# Shaping a minibinder against a SWIM-type domain

The target is a SWIM-type domain-containing protein from a Candidatus Lokiarchaeota archaeon. Its binding site spans strands, helices and loops, with aromatic and aliphatic side chains alongside positively charged ones.

Target sequence: MSKSKLSQLFDLARKKGNLDNSVIKFLDNNFSSKSENIKEALDRGITKYIYKPSNKVLWTAMGTEKEYILYPQIFCSCLDFYKEVVINRNRYYCKHLLAQVISKGLDSYHTVELEDNEFKIRLEEMY

Starting binder, 65 residues: MEELKKLMEKKFKSMKKNSPESFTIIGIEVIEEFGEDKDDEELIKAYLEDFREFYAIYKEKAKKQ

Structure prediction before any mutation:
Amino acid sequence: MSKSKLSQLFDLARKKGNLDNSVIKFLDNNFSSKSENIKEALDRGITKYIYKPSNKVLWTAMGTEKEYILYPQIFCSCLDFYKEVVINRNRYYCKHLLAQVISKGLDSYHTVELEDNEFKIRLEEMY
Amino acid sequence: MEELKKLMEKKFKSMKKNSPESFTIIGIEVIEEFGEDKDDEELIKAYLEDFREFYAIYKEKAKKQ
């Protein structure tokens, strides 16, 4: 069974424990996004929100002016996803989706617990 | 997978404006309303393919009004 490139990225980040040259080379060799942009997304922050008591999870990536909604491996609300992934079909993942995979591998994402009654309001604020 | 496709079609049919904002809202609403396990690799691939297909169709129809 062949391993997806996202799974390989996760495993490599987990094995190395940091964003070293081997992870950077893997990004450069296997994805169209520049590794500098992915490093910037990691530095700005990836957050896992856990809504209680349902345990519903929502991932986000911090942008320059707003927080972007992430559905891992599926979707990001950023403009790069719209333009490059959906319209131009130049790549399968935006920098934020790749950063989220790396952040899971490194255990470097932030975790925030909120109440379920906040979910709809918070989601709509990030549109 | 048929249910996901029908939901997407419904959302894109009601799209009145071909804009990045409308596209983003539809994407979020479909994922949230569909409600299945988002860790399912087969579902993820189907979502991405269907989403791109419907966008291409309804972008062209929106140009014609």

All structures and binding outcomes here are computed, and none has been checked by experiment. Each trial edits the working design, meaning the best binder so far.

## Helix 2 and its neighbours

What does I28M do in binder helix 2, where I28 rests against target Y71, F75, L123 and Y127? Predicted binding is reduced, and no reliable bound arrangement emerges. Branched isoleucine may fit this hydrophobic patch more snugly than flexible methionine.

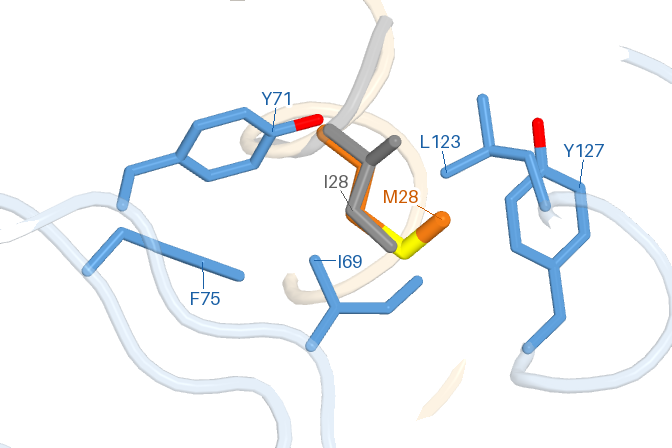
I28M overlaid on the earlier pose, with the old side chain gray, the new one orange, and target Y71, F75, L123 and Y127 blue. Only one of the repeated predictions is pictured each time, with dashes for its possible hydrogen bonds; the discussion ignores those that don't recur across predictions.

How does E32N fare, given that binder E32 forms a salt bridge with target K56, hydrogen-bonds to Y71 and lies against Y71 and F119? It underperforms in silico, leaving the binder's placement uncertain. Shorter, neutral asparagine cannot form the salt bridge, which probably contributes.

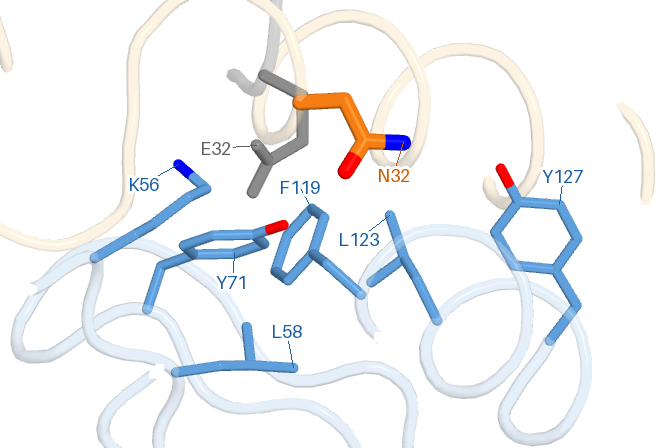
E32N overlaid on the earlier pose, near target K56, Y71 and F119.

What follows from N18L, I44T and R52K together? Binder loop residue N18 grazes target Y82, while in helix 3, I44 touches target Q73 and I74, and R52 meets R89 and Y92. The combination is predicted to be damaging. Without a dependable model of the complex, no single edit can be blamed.

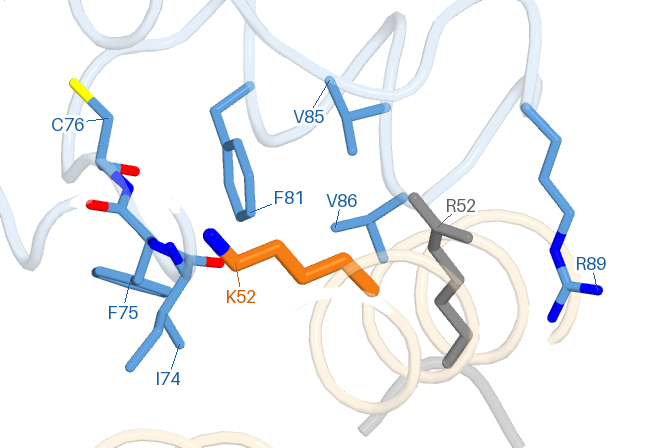
R52K overlaid on the earlier pose, with target V85, V86 and R89.

What about F23L, E29D and K38A? In helix 2, F23 leans on target Y82 and E29 skims Y127, while binder loop residue K38 sits near the similarly charged target K56. The set is predicted to destabilize the complex. Docking is unresolved, and any relief of charge repulsion appears insufficient.

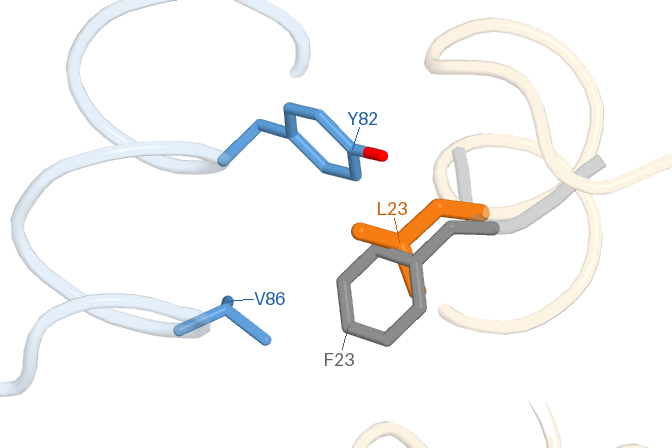
F23L beside target Y82 and V86.

How does E32Y compare, placing a ring where glutamate meets target K56, Y71 and F119? Predicted binding is reduced, with no convincing pose. Both asparagine and tyrosine remove the negative charge, suggesting that pairing with K56 matters.

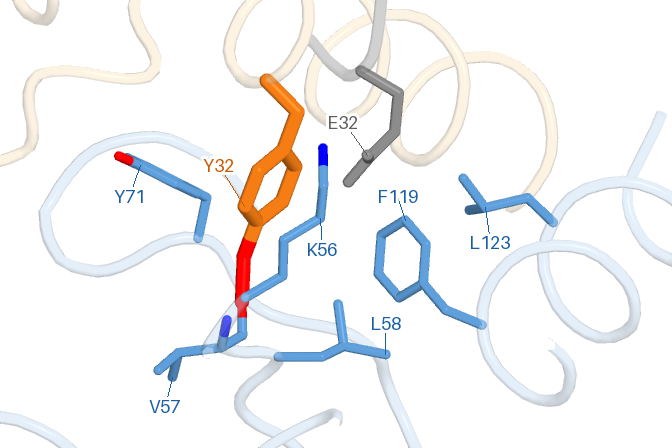
E32Y near target K56, Y71 and F119.

## Around target I74, F75 and Y82

What does I44T do alone, where isoleucine touches target Q73 and I74? It is predicted to be advantageous and joins the working design. T44 keeps both contacts, while binder F23 gains target F75 and F81, and binder T24 loses F75. The smaller side chain may let the helices settle differently. The earlier loss with this edit therefore probably involves N18L or R52K.

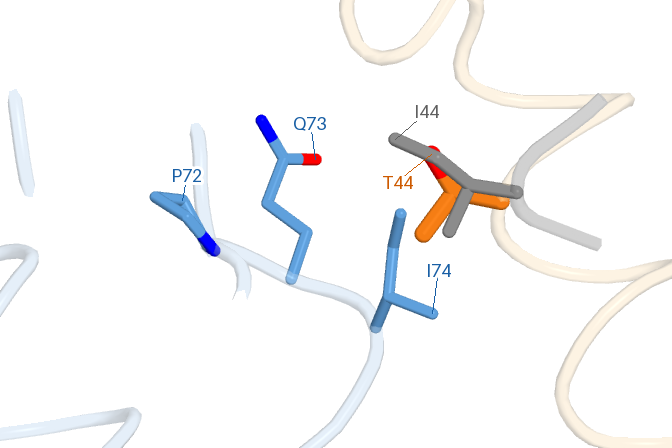
I44T beside target P72, Q73 and I74.

What happens when F23Y adds a hydroxyl to the ring now contacting target F75, F81, Y82 and V86? Predicted binding is sharply reduced, and the binder has no clear placement. Burying a polar group among these largely nonpolar neighbours is probably costly, and it may also crowd them.

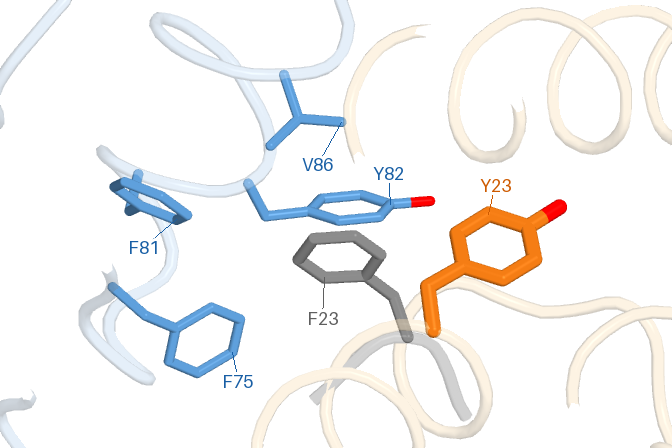
F23Y overlaid on the earlier pose, among target F75, F81, Y82 and V86.

How do F23A, I25F and F51Y fare? F23 occupies that same cluster, I25 in helix 2 touches target Y127, and F51 in helix 3 touches target F75. They are predicted to be severely damaging, and no trustworthy pose results. Lost packing, extra bulk or the new hydroxyl could each contribute.

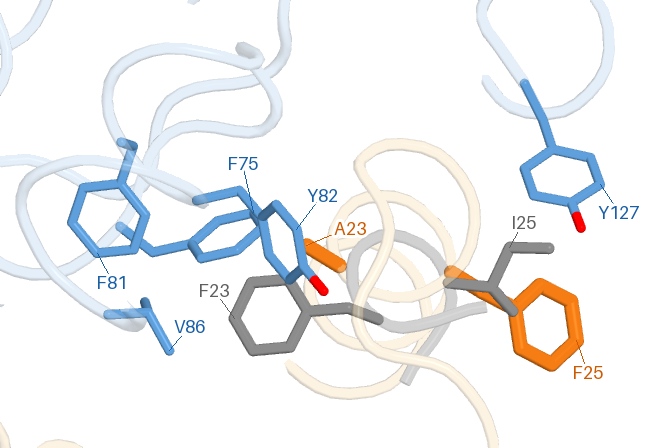
F23A and I25F with target F75, F81, Y82, V86 and Y127.

What does Y47W change in helix 3, where tyrosine lies against target I74? It is predicted to be tolerated, ranking about level, so the working design keeps Y47. Tryptophan reaches both I74 and F75, but binder F23 loses target F75 and F81. These and other shifts may cancel out.

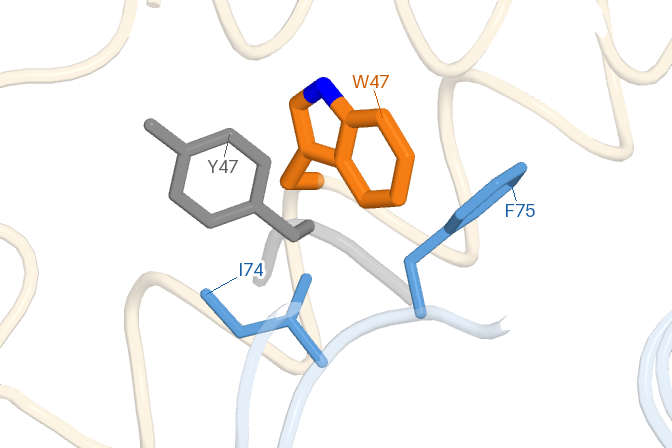
Y47W beside target I74 and F75.

What results from E32D, Y55W and A56E? Binder E32 pairs with target K56. In helix 3, Y55 hydrogen-bonds to target Y82 and touches V86 and I87, while A56 brushes R89. The variant underperforms badly in silico, with its docking undetermined. Aspartate keeps the charge but may lack the reach, although either other edit could be responsible.

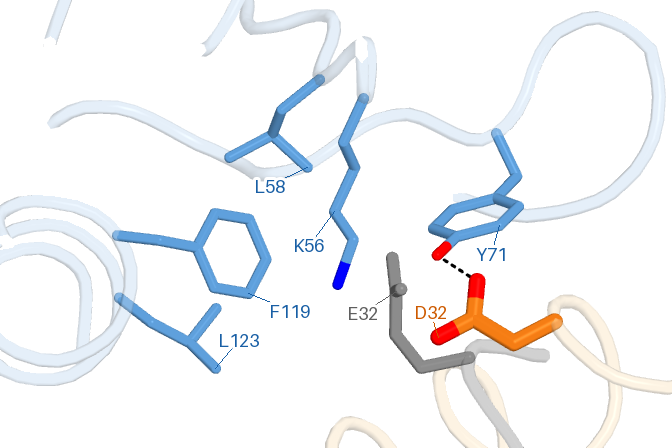
E32D near target K56, Y71 and F119.

And N18K, S19L and T44S? Binder loop residues N18 and S19 only graze target Y82, while T44 contacts Q73 and I74. Together the edits are predicted to destabilize the complex greatly. Serine lacks threonine's methyl group, but there is no reliable pose to separate that effect from the loop changes.

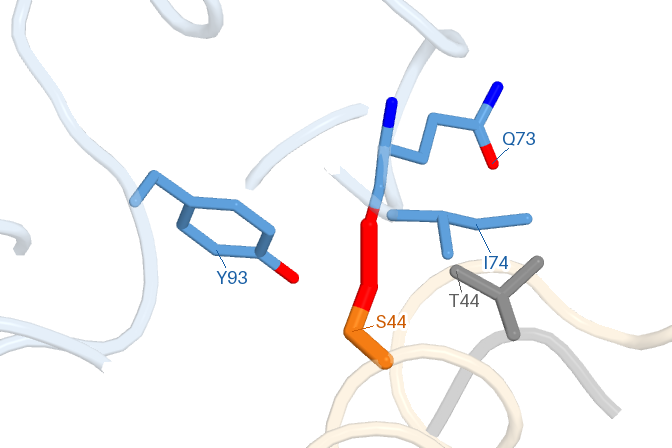
T44S with target Q73, I74 and Y93.

## Around target R89 and the adjoining surface

What does E53R do in helix 3, where glutamate only just reaches target R89? Predicted binding is reduced, and the bound arrangement is uncertain. A new positive charge near R89 plausibly causes repulsion.

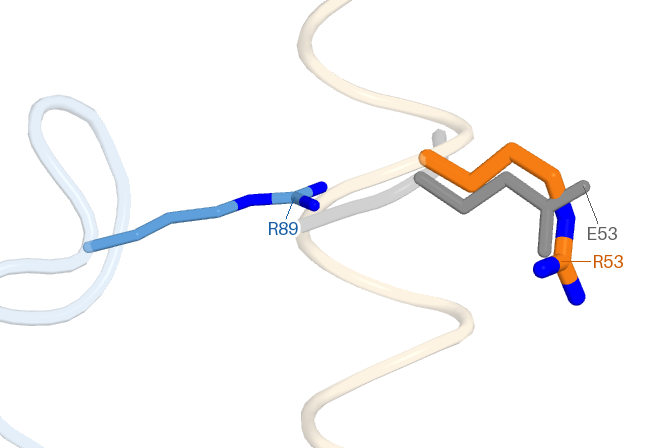
E53R near target R89.

How does R52W fare? Binder R52 hydrogen-bonds to the backbone of target V85 and R91, and through its own backbone to R89. It also lies against Y92 and the like-charged R89. The edit outperforms in silico and is carried forward. W52 contacts V85, R89 and Y92, binder L43 gains target I74, and binder Y58 replaces Y55 as hydrogen-bond partner of target Y82. A broad, neutral ring may offset the lost bonds by packing without repulsion.

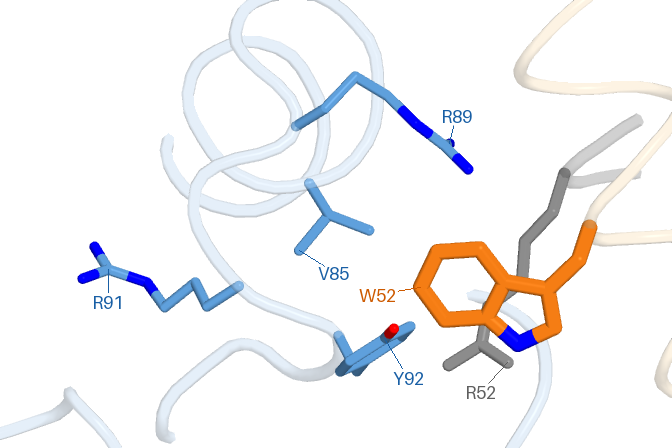
R52W with target V85, R89, R91 and Y92, the old binder overlaid on the new pose.

What happens with F23V, W52R and Y55T? At this point, binder F23 touches target F75, Y82 and V86, and W52 touches V85, R89 and Y92. Binder Y55 contacts target F75, F81 and V86 and hydrogen-bonds to the backbone of I74.

Predicted binding is greatly improved, and all three edits enter the working design. The binder shifts: V23 touches Y82, T55 touches V86, and R52 recovers its hydrogen bonds. Binder T24 and Y47 gain target F75, and binder L48 gains V85. Since arginine is simply restored, the smaller residues at 23 and 55 probably allow better seating, though their contributions cannot be separated.

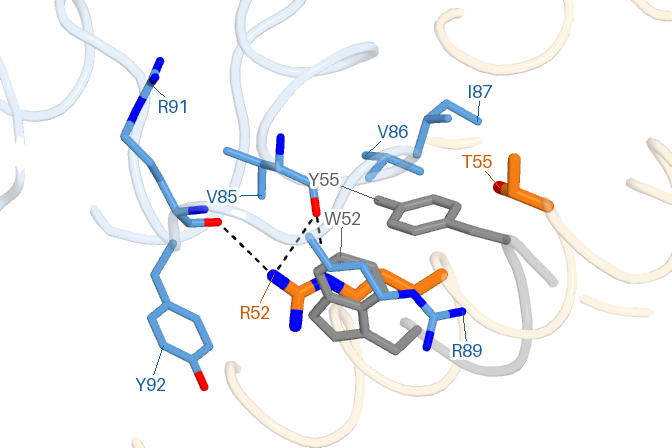
W52R and Y55T with target V85, V86, R89 and Y92, the old binder overlaid on the new pose.

What do T24F, I25W and R52L do? Binder T24 rests on target F75 and S77, I25 on Y127, and R52 bonds to V85, R89 and R91. They are predicted to be highly damaging, yielding no credible pose. Crowding by the new rings and lost hydrogen bonds are both possible causes.

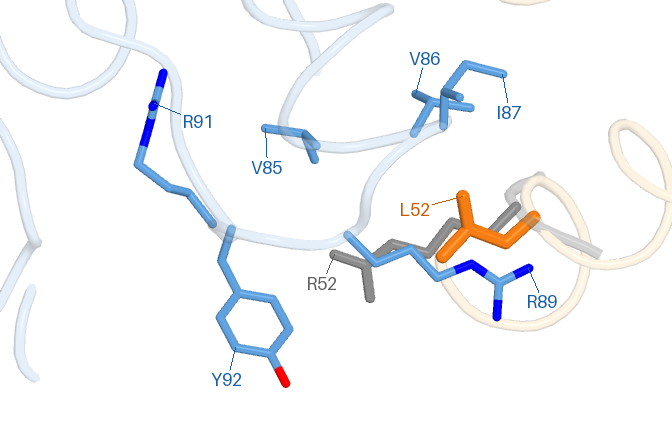
R52L overlaid on the earlier pose, near target V85, R89, R91 and Y92.

How do P20L, T24W and I31V compare, all in helix 2? P20 touches target Y82, T24 meets F75 and S77, and I31 meets Y71 and F75. The variant underperforms by a wide margin in silico and cannot be placed reliably. Position 24 may lack room for a ring, but neither trial tests that alone.

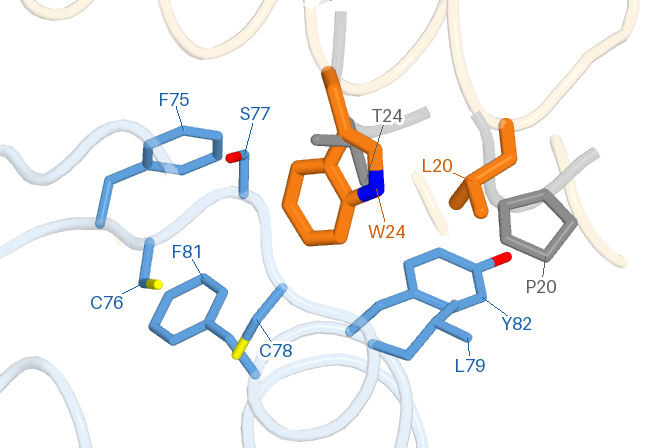
T24W and P20L with target F75, S77, L79 and Y82.

What does R52L do by itself, replacing the arginine bonded to the backbone of target V85 and R91? Predicted binding is greatly reduced, with no settled pose. Leucine offers neither arginine's side-chain hydrogen bonds nor tryptophan's broad face, which may explain the loss. This edit could account for the earlier result with T24F and I25W, leaving their effects unknown.

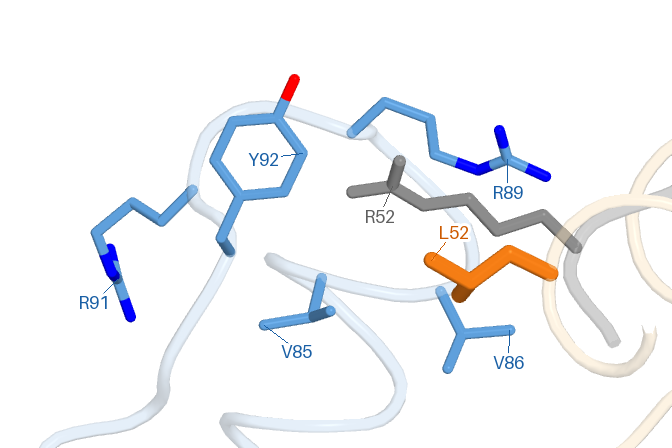
R52L among target V85, V86, R89, R91 and Y92.

## The loop between helices 2 and 3

What does D39M do at a binder loop position with no consistent target contact? It is predicted to stabilize the complex and is kept. M39 reaches target I74, and binder E53 gains a salt bridge with target R89. Methionine probably extends the hydrophobic cover over I74 in a way that short, charged aspartate cannot.

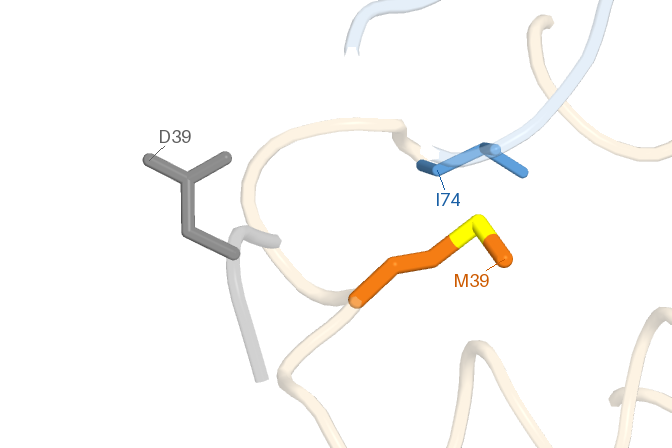
D39M beside target I74, the old binder overlaid on the new pose.

## The whole interface

The best design carries F23V, D39M, I44T and Y55T, and far outperforms the starting binder in silico.

Final sequence: MEELKKLMEKKFKSMKKNSPESVTIIGIEVIEEFGEDKMDEELTKAYLEDFREFTAIYKEKAKKQ

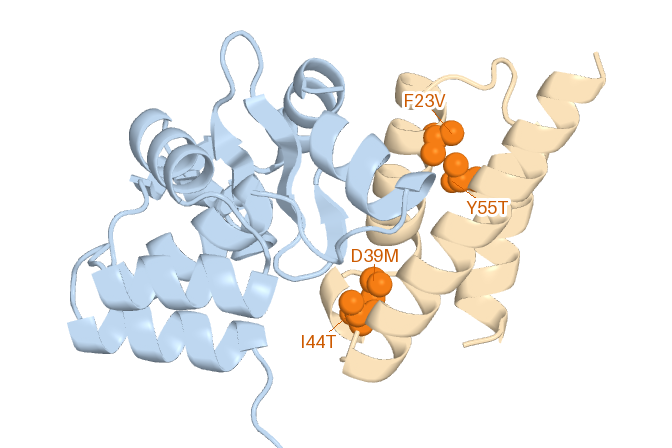
The final complex, with the target pale blue, the binder pale orange and side chains that differ from the start as orange spheres.

The predictions favor hydrophobic cover over target Y71, I74 and F75, supplied by binder I28, I31, M39, Y47 and F51. Polar anchors accompany it: glutamate at 32 for target K56, glutamate at 53 for target R89, and arginine at 52 for the backbone of target V85 and R91. Tryptophan also suits 52, at least alongside F23 and Y55. Compact side chains are favored at 44 and, as a pair, at 23 and 55.

The edits to avoid, by these predictions, are methionine at 28, neutral replacements at 32, tyrosine at 23, leucine at 52 and arginine at 53. Large rings at 24 and 25 remain doubtful, since they appear only alongside other edits.